# Side-chain swaps in a minibinder against a KTSC domain

The site on this KTSC domain-containing protein from Burkholderiales posed a mixed chemical problem. Lysine and arginine side chains lay among aromatic rings, small nonpolar residues and exposed backbone, so a binder had to accommodate positive charge and cover nonpolar surface without stranding hydrogen-bonding groups.

Target sequence: MPKTYAAPAAFSTKPYVAIPTTPVESHQVAAIGYDAERRTLEVTFTRSPGHIYQYPNVAPEVHTAFMAAESKGKYFGEHIKPLAFDKFPAPVAA

Starting minibinder, a helical chain of 94 residues: SIEMVYDEVIRSVQRAKKKARNKREAIEAFDRIAERVMEIPGLPEDQKEILDDILNDGMNMAEDAKTEREIKKVFRKIIEILKTQKQVTLAAMQ

Modelled complex:
Amino acid sequence: MPKTYAAPAAFSTKPYVAIPTTPVESHQVAAIGYDAERRTLEVTFTRSPGHIYQYPNVAPEVHTAFMAAESKGKYFGEHIKPLAFDKFPAPVAA
Amino acid sequence: SIEMVYDEVIRSVQRAKKKARNKREAIEAFDRIAERVMEIPGLPEDQKEILDDILNDGMNMAEDAKTEREIKKVFRKIIEILKTQKQVTLAAMQ
């Protein structure tokens, strides 16, 4: 059966706790951040609507490998995208 | 209409398949088509996200392609995915 794509996930009901991110060079991934105390990875993407994704229970070794990947988009798709996440709306532009 | 959007995206991918000879050209084509999808007036946000996801998968598959034949295979796979997703989406609207 050919692959199909599900509707986007709903926004999390949890309070958003920001994680500082660093811009990266990618057609898909805009910025990556990691909070070691919470073991939580934050990812943002290049195209609208610019939602914020936080991935709890991510080992620091995974963050290190993600930052070192030759292709951030490929690494994301293979290793991060399948993980559980909390989705938050993009910040309001000033 | 949503059907017309899917048909136009499929045609755009088909046109890009004729032109692209290497991974760089393929990635740029998928990226450009995704940017245009985000700009379509009146397209529901969930459809924009679904189409963006498919086109990002195309870029990531193209990263692995070594030959022009493999590049064309990536385009054929994405066209198949788009056609299947078109049918799923239209059926859900019934």

Every structure and every verdict on binding here came from computation, not from experiment. Each mutant was built on the working design, the best up to that point, and compared with it.

## D31E

The D31E swap left the modelled interaction about as strong as before and was not kept. In the binder's second helix, Asp31 had formed a hydrogen bond to target His27 and a salt bridge to target Arg47. Glutamate, with the same charge but one more methylene, only grazed them, and binder Thr84 and Val88 lost contact with the target's N-terminal stretch. The contacts did not explain why these losses cost so little.

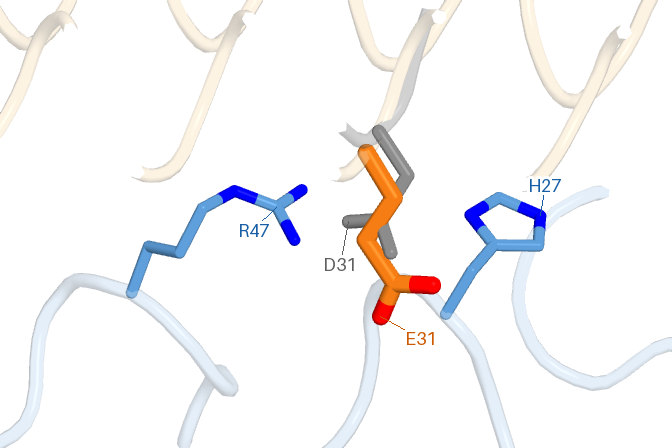
D31E beside target His27 and Arg47, with the old side chain in gray, the new one in orange and target residues in blue. Here and below, any dashes link polar atoms that lie close in one sampled model; a bond that most other predictions lack is treated as absent in the text.

## E49Q and M59A

Together, E49Q and M59A were expected to reduce affinity, so the starting design stayed. Both sat in the binder's third helix. Gln49 still lay against target Pro8 but, being neutral, gave up the salt bridge to target Lys87, while Ala59 met target His27 with a much smaller side chain. Either swap could have been responsible.

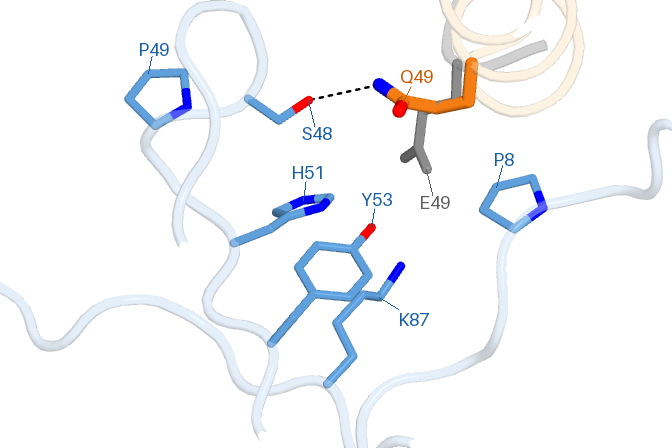
E49Q among target Pro8, His51, Tyr53 and Lys87.

## E49M and E80A

With E49M and E80A, the modelled interaction got stronger, and this mutant became the working design. Binder Met49 traded the salt bridge to target Lys87 for contact with target His51 while staying against Pro8, a plausible fit for a flexible nonpolar chain among rings. In the binder's fourth helix, Glu80 had made no lasting contact, whereas Ala80 just brushed target Pro2. Binder Glu35 also gained a salt bridge to target Arg47, and binder Ile50 reached target Ala7. The credit could not be divided between the swaps.

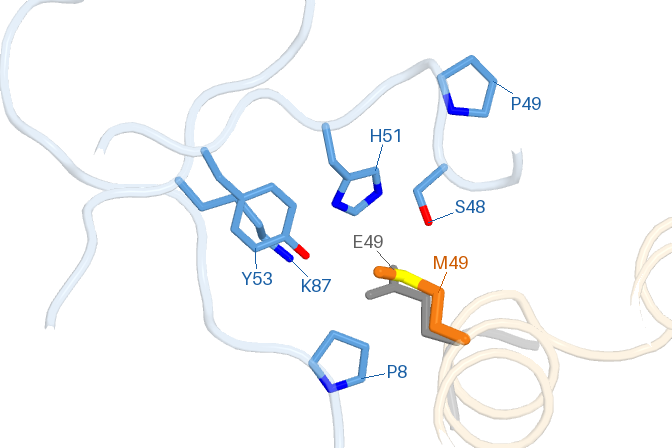
E49M among target Pro8, His51, Tyr53 and Lys87.

## D31Y and M59W

Combining D31Y with M59W made the modelled interaction far weaker, and the pair was dropped. Binder Asp31 and Met59 had both touched target His27, with Asp31 also pairing with target Arg47. The mutant could not be placed reliably on the target, so its contacts were unknown. Crowding by the large rings and loss of the negative charge were both possible causes.

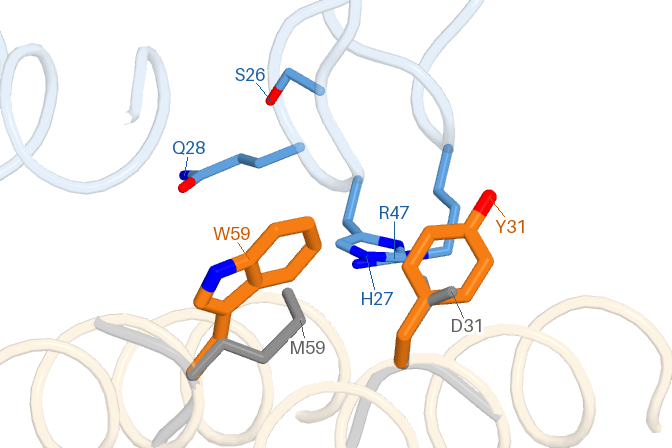
D31Y and M59W laid onto the earlier design's pose, near target Ser26, His27, Gln28 and Arg47.

## E63Y

Predicted affinity hardly moved with E63Y, and the working design stood. Glu63, late in the binder's third helix, had rested against target Lys74. Tyrosine kept that contact, touched target Ser71 and hydrogen-bonded to target Glu70. The added contacts may only have repaid the cost of taking these polar groups out of water.

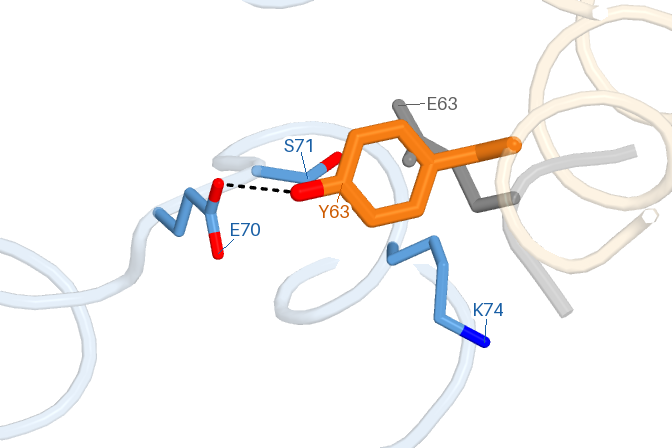
E63Y next to target Glu70, Ser71 and Lys74.

## A34E and D46F

The mutant carrying A34E and D46F was expected to reduce affinity sharply and was set aside. Binder Ala34 had sat against target Arg47, and binder Asp46 against target Pro8. No trustworthy arrangement of the new complex emerged. Glutamate near arginine and phenylalanine near proline can both be favorable, but each swap added bulk where there may have been little room.

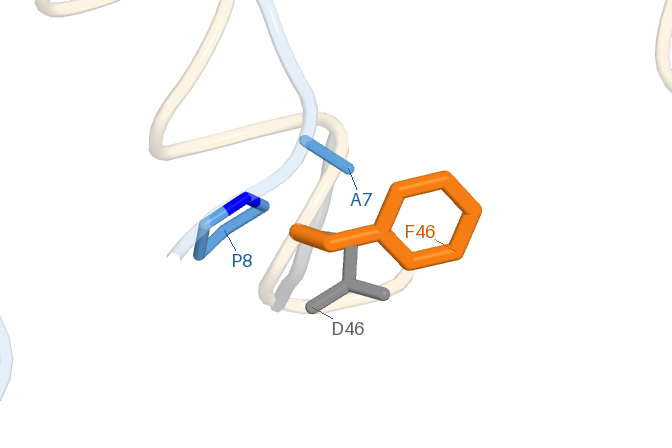
D46F beside target Ala7 and Pro8.

## N60H

On its own, N60H weakened the modelled interaction and was not carried forward. In the binder's third helix, Asn60 had hydrogen-bonded to target Gln28 and to the backbone of target Gly73 and Lys74. Histidine kept these bonds except the one to Lys74. Although binder Glu63 gained a bond to target Ser71, binder Glu35 lost its salt bridge to target Arg47, and binder Gln85 its bond to the backbone of target Tyr5. The larger ring may have nudged the whole interface.

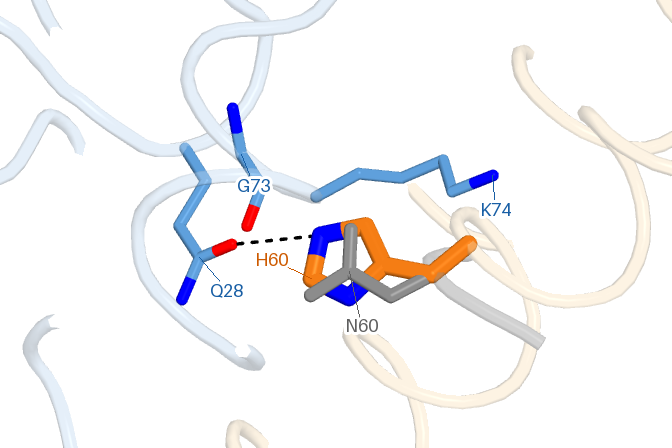
N60H facing target Gln28, Gly73 and Lys74.

## M38R and D46S

M38R with D46S was expected to reduce affinity, and neither swap was kept. The partners did not change, as binder residue 38 still touched target Arg47 and binder residue 46 still touched target Pro8. Setting one arginine against another could have caused repulsion, though the removal of Asp46 might have mattered as well.

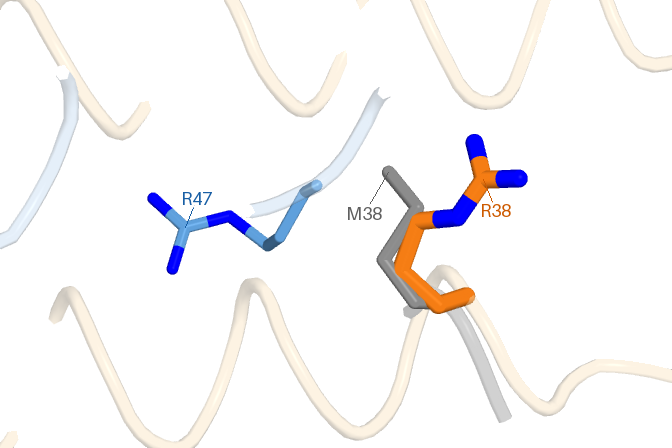
M38R alongside target Arg47.

## N60Q

The modelled interaction was essentially unchanged by N60Q, so the binder retained Asn60. The longer amide still hydrogen-bonded to target Gln28 and touched Gly73 but lost the bonds to the target backbone, while binder Glu63 gained one to target Ser71. Those backbone bonds thus seemed replaceable, suggesting that histidine's penalty had come from its shape or its effects elsewhere.

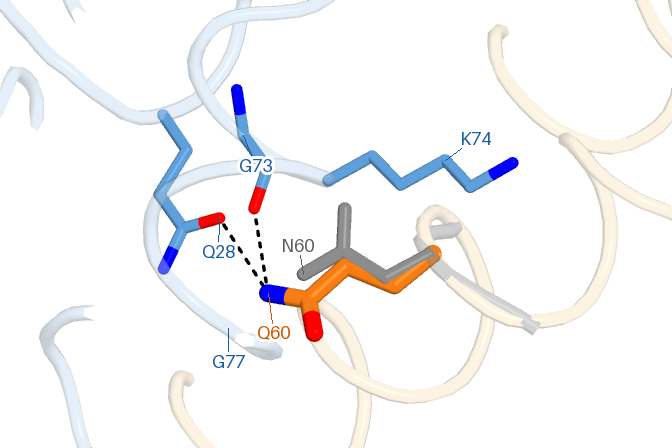
N60Q facing target Gln28, Gly73, Lys74 and Gly77.

## K17M

K17M made no appreciable difference to predicted affinity and was not adopted. This position lay in the binder's first helix, where neither lysine nor methionine made lasting contact with the target, which probably explained the indifference.

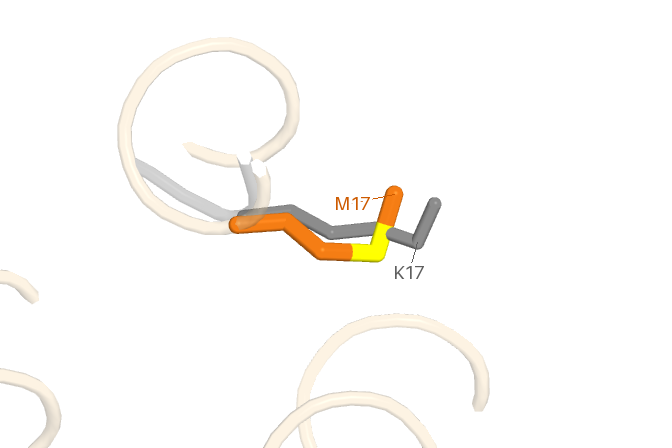
K17M, with no target residue near enough to be drawn.

## I54V

After I54V, the modelled interaction held level, and the working design remained as it was. In the binder's third helix, valine leaned on target Tyr5 just as isoleucine had. The ring apparently did not need isoleucine's extra carbon.

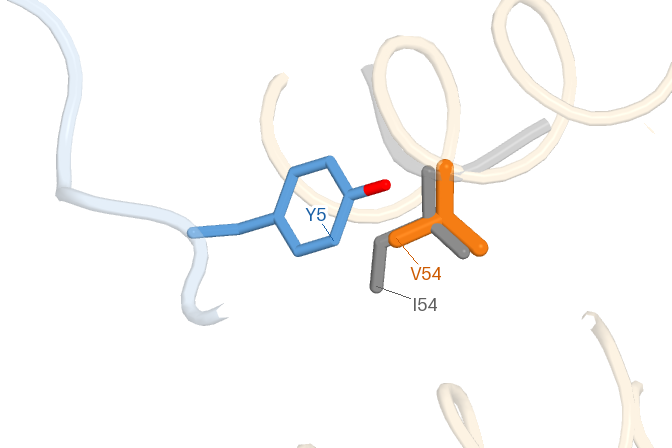
I54V against target Tyr5.

## P41K and M49E

Pairing P41K with M49E left predicted affinity about the same, and neither was taken forward. Binder residue 41, in a loop, had no steady target partner in either form. Binder Glu49 recovered its salt bridge to target Lys87 but left target His51, and binder Ile50 slipped off target Ala7. Charge pairing and nonpolar contact may have been worth similar amounts at position 49, a caution against crediting methionine alone for the earlier gain.

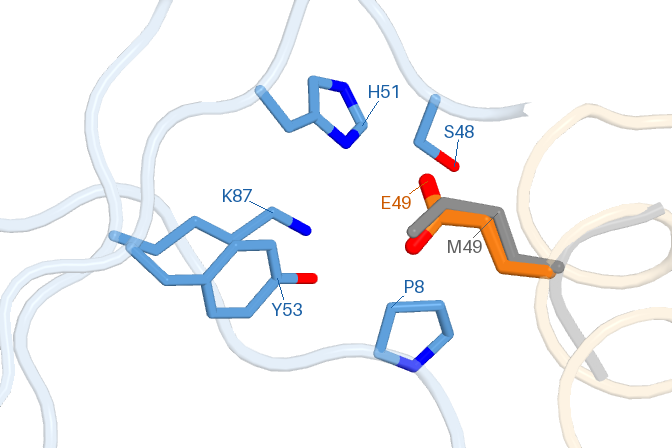
M49E among target Pro8, His51, Tyr53 and Lys87.

## I50V and D57G

With I50V and D57G, both in the third helix, the modelled interaction got much weaker, and the mutant was discarded. Binder Asp57 had formed salt bridges to target Lys3 and Lys81 and a hydrogen bond to target Tyr5, while binder Ile50 had covered target Ala6 and Ala7. Neither replacement held a contact, and binder Asp31 also let go of target His27. Exchanging a well-connected carboxylate for glycine, which tends to destabilize helices, was a likely cause, but it was not tested alone.

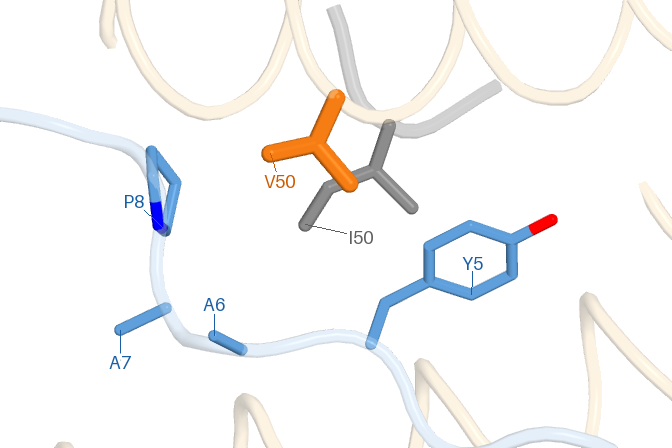
I50V near target Tyr5, Ala6, Ala7 and Pro8.

## N56E and M59S

N56E plus M59S was expected to reduce affinity greatly and went no further. Binder Asn56 had touched target Gln28 and hydrogen-bonded to target Arg47, and binder Met59 had lain against target His27. The mutant's position on the target was too uncertain to yield contacts. Glutamate may have fitted poorly where the shorter amide had been, or serine may have left His27 uncovered.

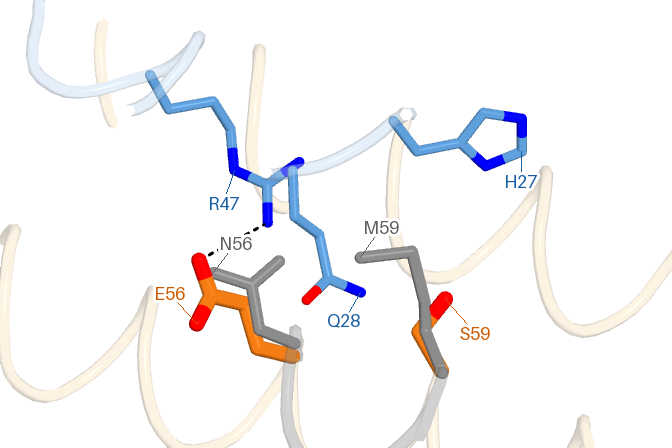
N56E and M59S near target His27, Gln28 and Arg47.

## D46I and N60H

When D46I accompanied N60H, the modelled interaction became far weaker, and the working design was retained. Binder His60 made the same contacts as before, and the salt bridge from binder Glu35 to target Arg47 again disappeared. Binder Ile46 reached target Ala7 as well as Pro8, but binder Ile50 lost target Ala6 and Ala7. Since N60H alone had cost less, D46I appeared to add to the damage, perhaps by displacing Ile50.

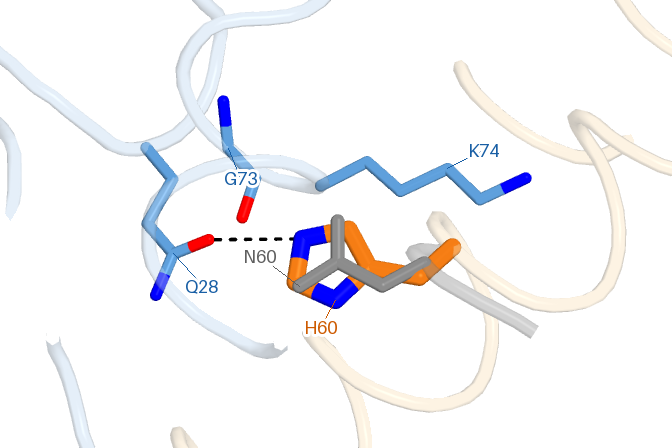
N60H with target Gln28, Gly73 and Lys74.

## E35N

The single swap E35N was expected to enhance affinity and joined the working design. In the binder's second helix, Glu35 had lain along target Arg47 and formed a salt bridge to it. Asn35 offered a hydrogen bond instead, and binder Met59 lost contact with target His27. With binder Asp31 and Asp52 already near that arginine, a neutral amide may have engaged it with less crowding of negative charge.

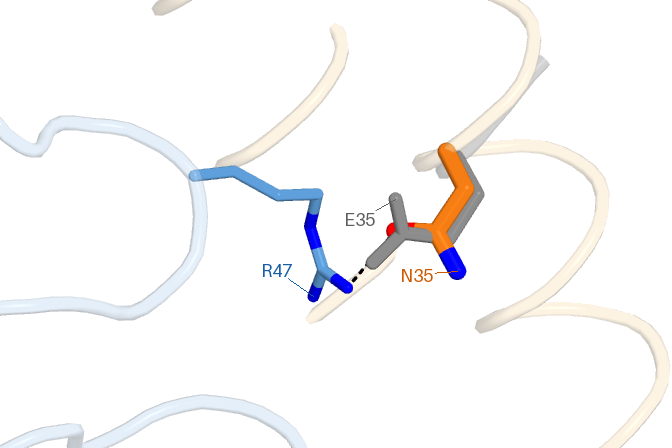
E35N alongside target Arg47.

## I81N

I81N strengthened the modelled interaction and was carried forward. In the binder's fourth helix, Ile81 had simply rested on target Tyr5. Asn81 touched both Lys3 and Tyr5 of the target, hydrogen-bonding to the backbone of the former and to the tyrosine itself. The amide probably satisfied polar groups that a hydrocarbon could only cover. The binder's third helix also gained contacts with target Ser71, Gly73 and Lys74.

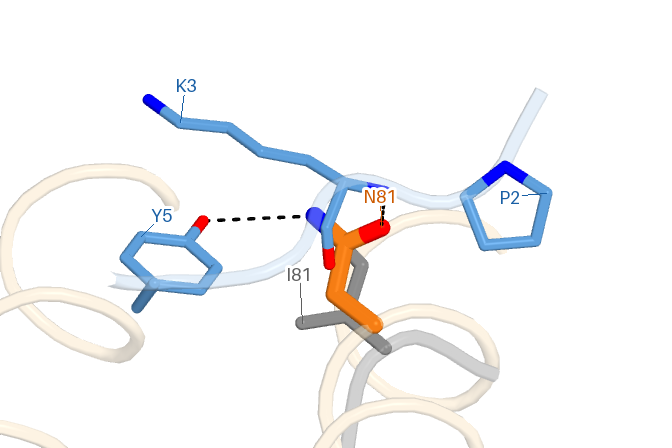
I81N beside target Pro2, Lys3 and Tyr5.

## E35N, E49M, E80A and I81N together

The best design overall carried these four swaps. Its modelled interaction was far stronger than that of the start, and its interface was predicted with confidence.

Final sequence: SIEMVYDEVIRSVQRAKKKARNKREAIEAFDRIANRVMEIPGLPEDQKMILDDILNDGMNMAEDAKTEREIKKVFRKIIANLKTQKQVTLAAMQ

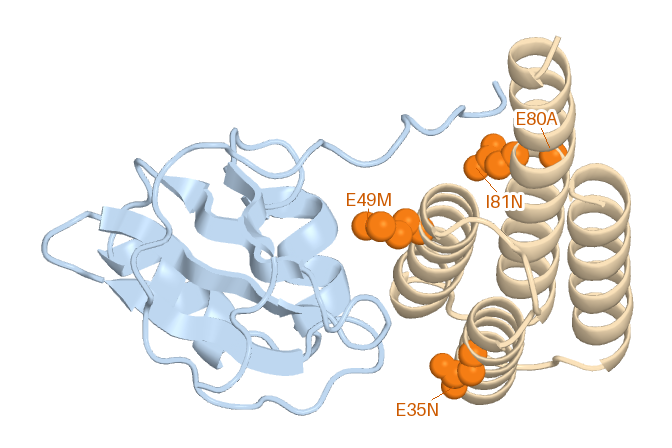
The whole final complex, with the target in pale blue, the binder in pale orange and the side chains changed by E35N, E49M, E80A and I81N as orange spheres.

## What the target wanted from a binder

The predictions favored short acids and amides facing the target's charged and polar groups. Target Arg47 was surrounded by binder Asp31 and Asp52 together with the neutral Asn35 and Asn56, and at position 35 asparagine outdid glutamate. Around target Lys3, Tyr5 and Lys81, the best binder presented acids at 53 and 57 and amides at 81 and 85. At binder position 60, facing target Gln28, either amide served better than histidine.

Nonpolar contact came from modestly sized binder side chains: Ala34 and Met38 by target Arg47, Ile50 by target Ala7, and isoleucine or valine at 54 by target Tyr5. Binder Met49 and Ala80 were favored as a pair, although glutamate also seemed acceptable at 49.

The predictions argued against bulkier residues at binder positions 31 and 59 or 34 and 46, trimming Ile50 and Asp57, and the pairs E49Q with M59A, M38R with D46S, and N56E with M59S. These warnings came from double swaps and applied most safely to the combinations. Overall, predicted affinity seemed to depend more on how well a side chain fitted its partner than on added contacts or opposite charge alone.